The starting design is a helical minibinder that lays its first and third helices against a mostly helical patch of its target, a diguanylate cyclase from unclassified Chloroflexota.

Target sequence: MVFGRKPKDESRPEEIEAAAPRSGEASLRDELGMYHLWYLERRLKDELARAARKEGIFSLVCWRLRGLPGETIPDELVAKAAEIISGGLRTYDVFARVDEERFVALLFDAEQQPATTAAFRIKGDMQVQMQTTGRWQAGVATFPQDGVAGDSLIQAAFRRLAEDSRAAA

Starting binder sequence: DLLEKNHALYEADTLEEFLERFKEILEAMKENPKISKALKQALFEDFIFLFFQMLPNSPEESDEEKAKALKKFMEYFEEFIELMEQ

Folding the sequences together gives this model.
Amino acid sequence: MVFGRKPKDESRPEEIEAAAPRSGEASLRDELGMYHLWYLERRLKDELARAARKEGIFSLVCWRLRGLPGETIPDELVAKAAEIISGGLRTYDVFARVDEERFVALLFDAEQQPATTAAFRIKGDMQVQMQTTGRWQAGVATFPQDGVAGDSLIQAAFRRLAEDSRAAA
Amino acid sequence: DLLEKNHALYEADTLEEFLERFKEILEAMKENPKISKALKQALFEDFIFLFFQMLPNSPEESDEEKAKALKKFMEYFEEFIELMEQ
Repeated sequence: MVFGRKPKDESRPEEIEAAAPRSGEASLRDELGMYHLWYLERRLKDELARAARKEGIFSLVCWRLRGLPGETIPDELVAKAAEIISGGLRTYDVFARVDEERFVALLFDAEQQPATTAAFRIKGDMQVQMQTTGRWQAGVATFPQDGVAGDSLIQAAFRRLAEDSRAAA
Repeated sequence: DLLEKNHALYEADTLEEFLERFKEILEAMKENPKISKALKQALFEDFIFLFFQMLPNSPEESDEEKAKALKKFMEYFEEFIELMEQ
């Protein structure tokens, strides 16, 4: 199974107060159309509470492009990556840019195996379509088996991201 | 189309389907010199990871079927090594 296909209402509230103090007047999305990281963090906090109460499951997926001459992914490649990730996720999943080289997605109702399959399919799509000298990496963490706190899940996903394709470097 | 073949591999439900689609990708890599060595290696490493993730998690397949799948995987692995050495 690739991602639970539970359709989600696209009318979710976008006005929820963010933890980040700089978001009052800003759009929830950046100039490339991706959600800001603080928004994904807010959704993660909400999903942790829901899943803990209902014995639910969800996965956190991340991607990183390594091996470019500079440390920053060119805007053109970032825009292409966002397009491919968006096309590979369900409309109600949430993805955001973490920093200049990393992306993260929250996959609702996704078990570890389907989330891993989706993460690596999207990774492969980026690797095939972007024709860059860089190498994409992916990492996955799943509530609750990889942790029940937000920090634990994030840390597990990024640890696996760092371990992906290390031998190939 | 390499993209389409890559998608199909990730949608395989059984070890046999995975290996059939892996073979198709190997043939595409042999036939198209425009597919870079770096891309071949990147995709191949993910296929190894996925196969060995699937192997222990295929409850509907017998130990005999898993052994046959592993043998065929090793044959395709050898083909890939030969491809990368040319």

On binder helix 1, Leu2, Leu3 and His7 meet the target around Asp125, Val128 and Gln129, while the binder's Tyr10 rests against target Thr117, Phe120 and Arg121. On helix 3, binder Leu39 and Leu43 cover target Val128, binder Asp46 forms a salt bridge with target Lys123, and binder Phe49 lies against target Phe120. Every structure and binding effect here is a computed prediction, and none is an experimental measurement.

## Variant 1: position 6

What happens when binder helix 1 changes asparagine 6 to methionine?

Result: Predicted binding is stronger, and this variant becomes the parent, the design on which further substitutions are made. Asn6 only grazes the target, whereas Met6 settles against target Gly124 and Val128. Its nonpolar chain probably fills the space over the glycine, outweighing contacts lost by binder Leu2 and Tyr10.

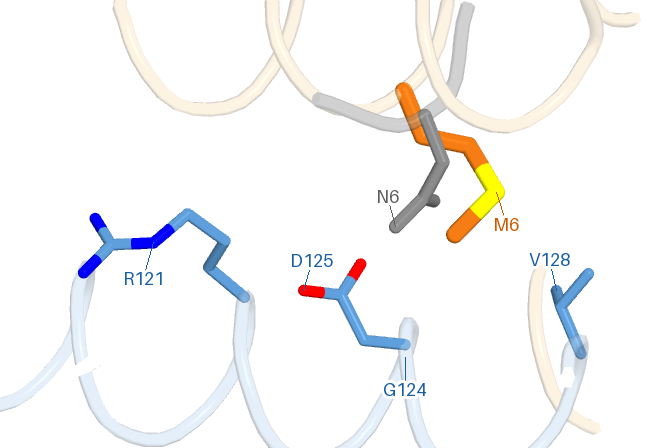
Asparagine 6 to methionine, with the old side chain gray, the new one orange, and target Arg121, Gly124, Asp125 and Val128 blue. These views use one predicted model apiece and draw its polar contacts as dashes; the text follows the consensus of the predictions, so the two can differ.

## Variant 2: position 7

How does the binder fare with the neighboring change, histidine 7 to tryptophan?

Result: It is far inferior by the score. Both rings lie against target Arg121 and hydrogen-bond to target Asp125, and binder Tyr10 even regains a hydrogen bond to the target backbone. The contacts do not explain the loss.

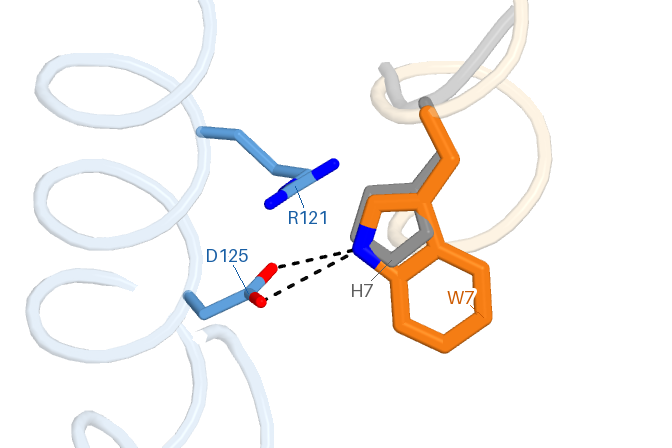
Histidine 7 to tryptophan, beside target Arg121 and Asp125.

## Variant 3: positions 10, 46 and 69

What if the binder combines tyrosine 10 to phenylalanine, aspartate 46 to asparagine and, on helix 4, alanine 69 to histidine?

Result: The combination is predicted to be severely damaging, and the binder cannot be placed reliably. It removes the Tyr10 hydroxyl and the charge that pairs with target Lys123, while Ala69 has no steady contact to lose. No single substitution can be blamed.

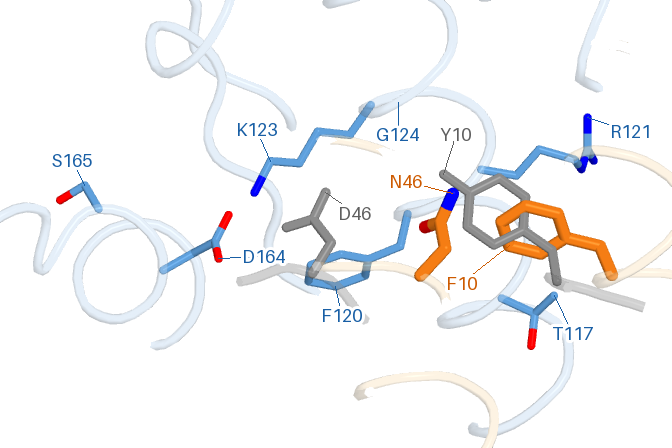
Tyrosine 10 to phenylalanine and aspartate 46 to asparagine, near target Phe120, Arg121 and Lys123.

## Variant 4: position 39

Does leucine 39 to methionine, on binder helix 3, make a difference?

Result: Predicted binding is weaker. Met39 touches target Gln127 and Val128 just as leucine does, but binder Tyr10 loses its packing against target Phe120. The branched, less flexible leucine may seat the binder better.

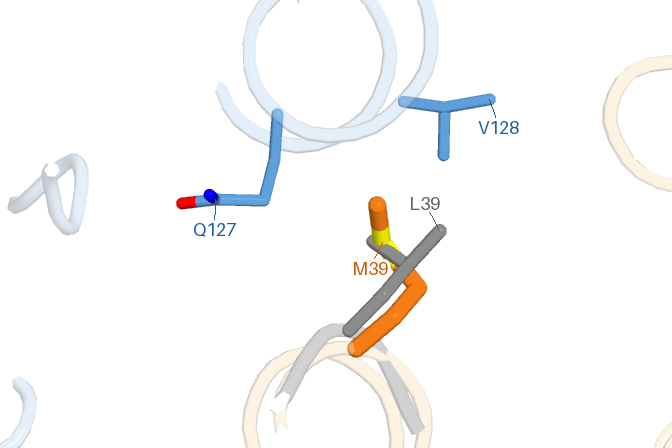
Leucine 39 to methionine, with target Gln127 and Val128.

## Variant 5: positions 39, 45 and 50

What follows from leucine 39 to isoleucine, glutamate 45 to alanine and leucine 50 to methionine, all on binder helix 3?

Result: Predicted binding is much weaker. Ile39 keeps target Gln127 but loses Val128. Ala45 gives up a salt bridge to target Arg135 and a hydrogen bond to target Ser165, and Met50 lacks leucine's contact with target Phe120. Any of these losses could contribute.

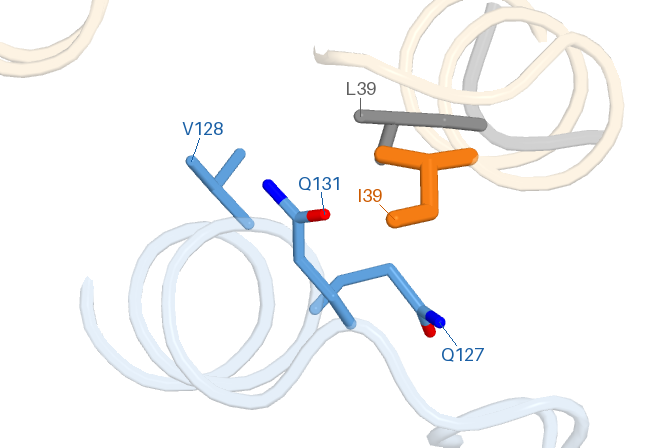
Leucine 39 to isoleucine, near target Gln127, Val128 and Gln131.

## Variant 6: positions 10, 41 and 42

How does the binder respond to tyrosine 10 to glutamine, glutamine 41 to tyrosine and alanine 42 to asparagine?

Result: By the score it is greatly inferior, with no dependable bound arrangement. In the parent, Tyr10 lies on target Phe120 and Arg121, Ala42 sits against target Gln127 and Arg135, and binder Gln41 merely brushes that last arginine. Losing the ring at position 10 is a plausible cause, as is crowding at 42.

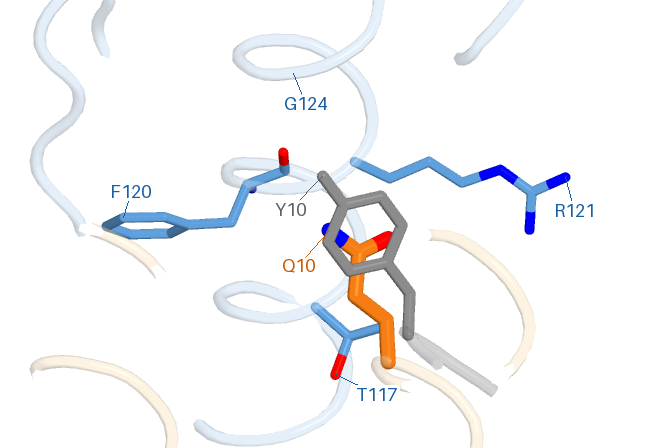
Tyrosine 10 to glutamine, among target Thr117, Phe120, Arg121 and Gly124.

## Variant 7: position 49

What does phenylalanine 49 to methionine do on binder helix 3?

Result: The substitution is predicted to be very damaging. Met49 keeps target Phe120, and both it and binder Gln53 reach target Thr116, while binder Ala42 loses target Gln127. These modest shifts leave so large a drop unexplained.

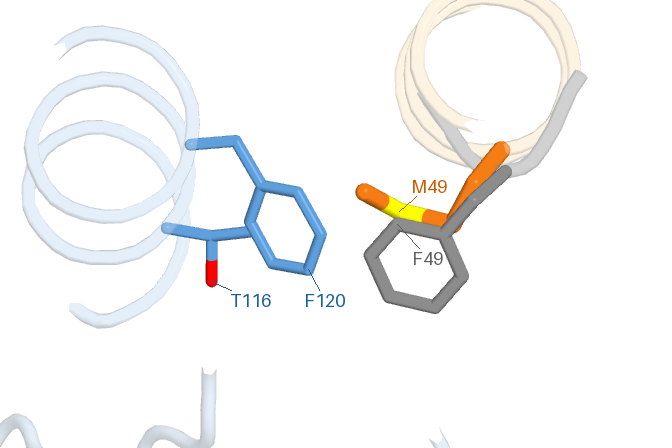
Phenylalanine 49 to methionine, with target Thr116 and Phe120.

## Variant 8: positions 7, 10 and 42

Where do histidine 7 to asparagine, tyrosine 10 to threonine and alanine 42 to tyrosine leave the binder?

Result: Predicted binding is far weaker, and the binder's placement is uncertain. Two rings that lie against target Arg121 give way to small polar groups, and a bulky ring replaces the methyl beside target Gln127. Lost packing or crowding could be responsible.

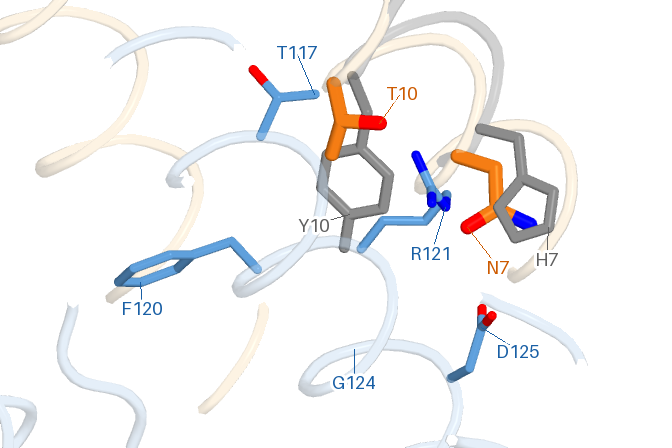
Tyrosine 10 to threonine and histidine 7 to asparagine, overlaid on the parent's pose near target Phe120, Arg121 and Asp125.

## Variant 9: positions 39, 46 and 50

What if binder helix 3 takes leucine 39 to methionine, aspartate 46 to asparagine and leucine 50 to phenylalanine?

Result: The set is far inferior by the score and yields no trustworthy complex. Met39 is already unfavorable alone. The other substitutions remove the charge facing target Lys123 and add bulk beside target Phe120, but their shares cannot be separated.

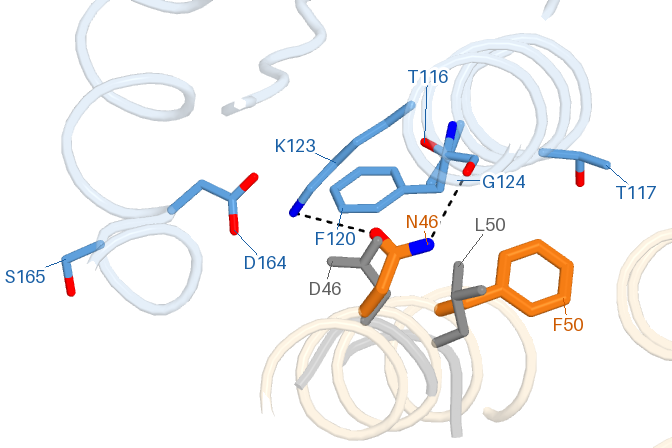
Aspartate 46 to asparagine and leucine 50 to phenylalanine, near target Phe120, Lys123 and Asp164.

## Variant 10: positions 14, 50 and 53

What comes of threonine 14 to asparagine in a binder loop, with leucine 50 to valine and glutamine 53 to valine on helix 3?

Result: Together they are predicted to be advantageous, and all three pass into the new parent. Val50 still meets target Phe120, and Val53 reaches target Thr116 where glutamine has no steady partner. Position 14 stays out of contact. Binder His7 and Tyr10 gain packing while Leu39 and Ala42 lose some. Compact nonpolar groups may suit this end of the site, though neither valine is tested alone.

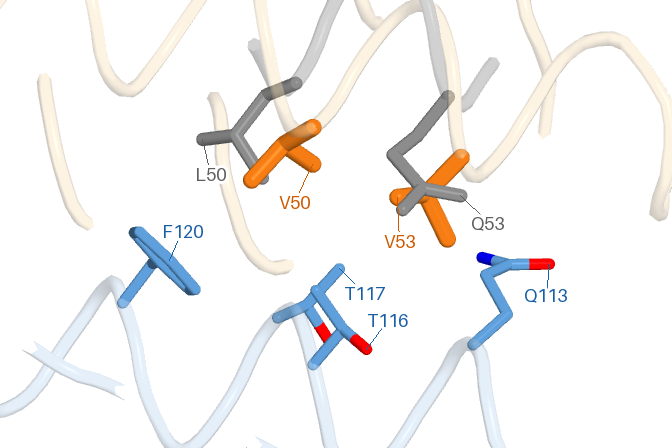
Leucine 50 to valine and glutamine 53 to valine, with target Gln113, Thr116, Thr117 and Phe120.

## Variant 11: positions 3, 46 and 49

How does this parent take leucine 3 to isoleucine, aspartate 46 to asparagine and phenylalanine 49 to methionine?

Result: Predicted binding is stronger, and all three are carried forward. Asn46 trades the salt bridge for hydrogen bonds to target Lys123 and Gln127, and its neutral amide probably relieves repulsion from target Asp164. Ile3 keeps target Asp125 and Val128 but loses Gln129. Met49 stays on target Phe120, whose backbone again hydrogen-bonds to binder Tyr10.

Met49 alone and Asn46 in other combinations fare badly on the earlier parent, so their value seems to depend on the surrounding residues.

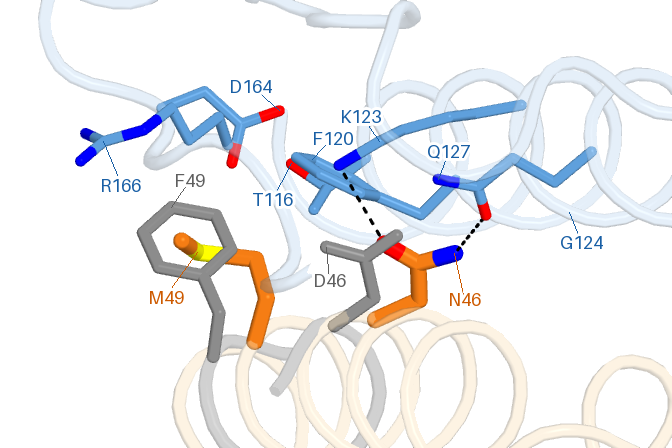
Aspartate 46 to asparagine and phenylalanine 49 to methionine, near target Phe120, Lys123, Gln127 and Asp164.

## Variant 12: positions 11, 25 and 28

What about glutamate 11 to aspartate on binder helix 1, with isoleucine 25 to leucine and alanine 28 to tyrosine on helix 2?

Result: The substitutions are predicted to be tolerated, with essentially no change, and the parent stays. Target Arg121 gains a salt bridge from binder Asp11 and a hydrogen bond from binder His7, while the helix 2 positions remain off the interface. The new polar contacts may only repay the cost of displacing water.

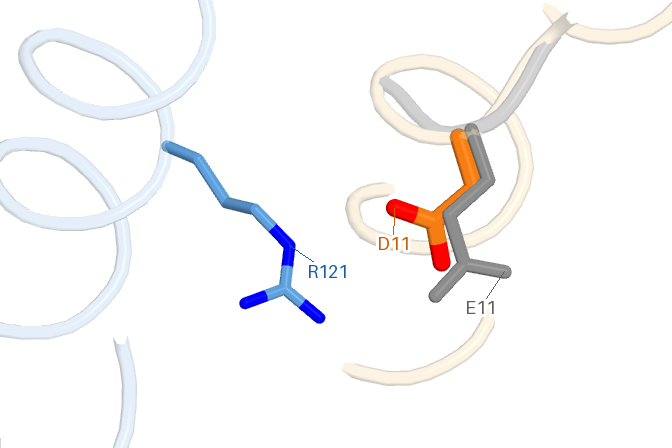
Glutamate 11 to aspartate, beside target Arg121.

## Variant 13: positions 10, 53 and 54

How do tyrosine 10 to phenylalanine, valine 53 to leucine and methionine 54 to glutamine affect the binder?

Result: Predicted binding is much weaker, and no reliable docking emerges. Phe10 lacks the hydroxyl that can bond to the backbone of target Phe120. Binder Val53 and Met54 both lie against target Gln113 in the parent, so added bulk or polarity there may also matter.

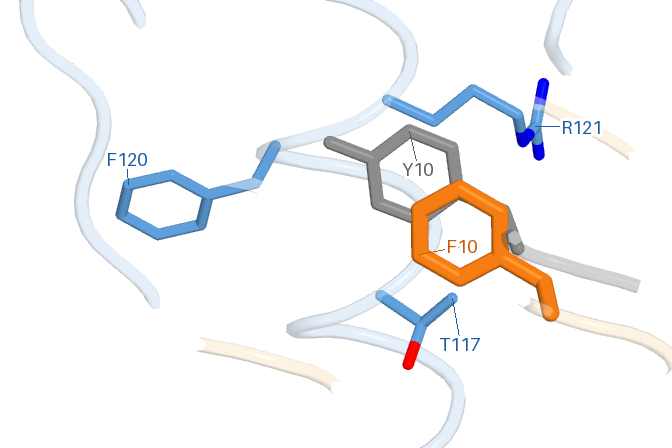
Tyrosine 10 to phenylalanine, with target Thr117, Phe120 and Arg121.

## Variant 14: positions 38, 39 and 54

What is the effect of alanine 38 to valine, leucine 39 to glycine and methionine 54 to phenylalanine on binder helix 3?

Result: They are predicted to be highly damaging, leaving the binder's position unresolved. Glycine removes the side chain covering target Gln127, Val128 and Thr133, and tends to loosen helices. The larger groups near target Thr133 and Gln113 could contribute too.

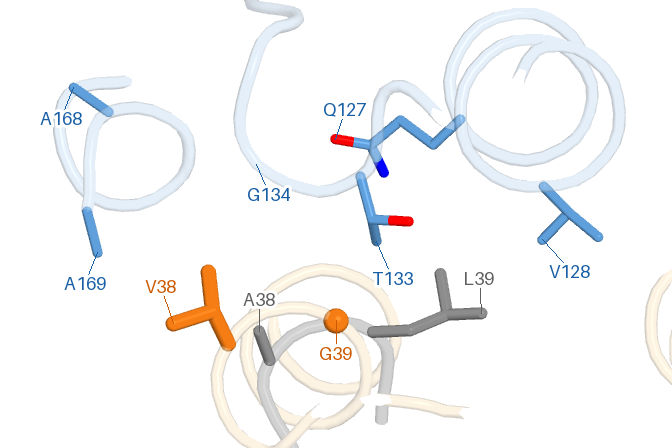
Leucine 39 to glycine and alanine 38 to valine, near target Gln127, Val128 and Thr133.

## Variant 15: position 45

What does binder helix 3 make of glutamate 45 to tryptophan?

Result: The variant is far inferior by the score, with no credible placement. Glu45 only skims target Ser165 in this parent, so lost contacts explain little. A large aromatic ring may fit poorly at this polar edge.

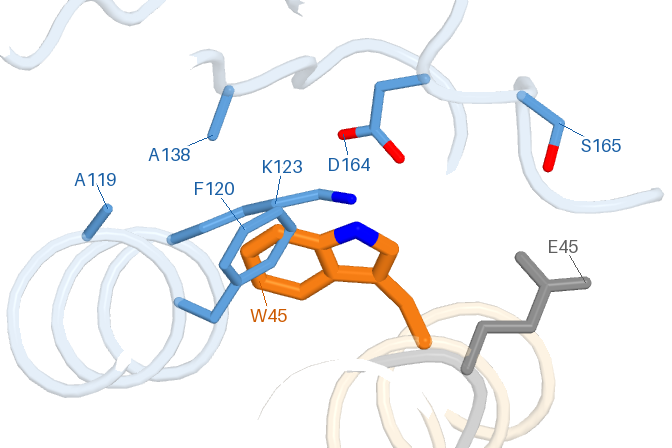
Glutamate 45 to tryptophan, overlaid on the parent's pose near target Lys123, Asp164 and Ser165.

## What the target favors

The best design is variant 11, which also carries the substitutions of variants 1 and 10. It is far superior to the start by the score, and its interface is modelled with confidence.

Final binder sequence: DLIEKMHALYEADNLEEFLERFKEILEAMKENPKISKALKQALFENFIMVFFVMLPNSPEESDEEKAKALKKFMEYFEEFIELMEQ

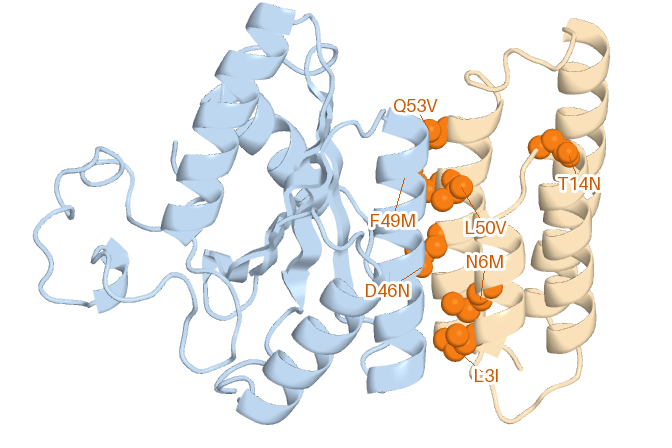
The final complex, with the target pale blue, the binder pale orange and side chains that differ from the start as orange spheres.

The predictions favor nonpolar cover around target Gly124 and Val128, supplied by binder Ile3, Met6, Leu39 and Leu43; single substitutions support methionine at 6 and leucine at 39. They favor binder His7 against target Asp125, and binder Tyr10 across target Phe120 and Arg121. Every replacement of that tyrosine fares badly, though always alongside other changes.

Along binder helix 3, the favored combination is neutral, hydrogen-bonding Asn46 facing target Lys123 and Gln127, nonpolar Met49 and Val50 on target Phe120, and compact Val53 by target Thr116. The predictions argue against tryptophan at binder positions 7 or 45, against replacing Leu39 or Tyr10, and against introducing Met49 without its accompanying changes.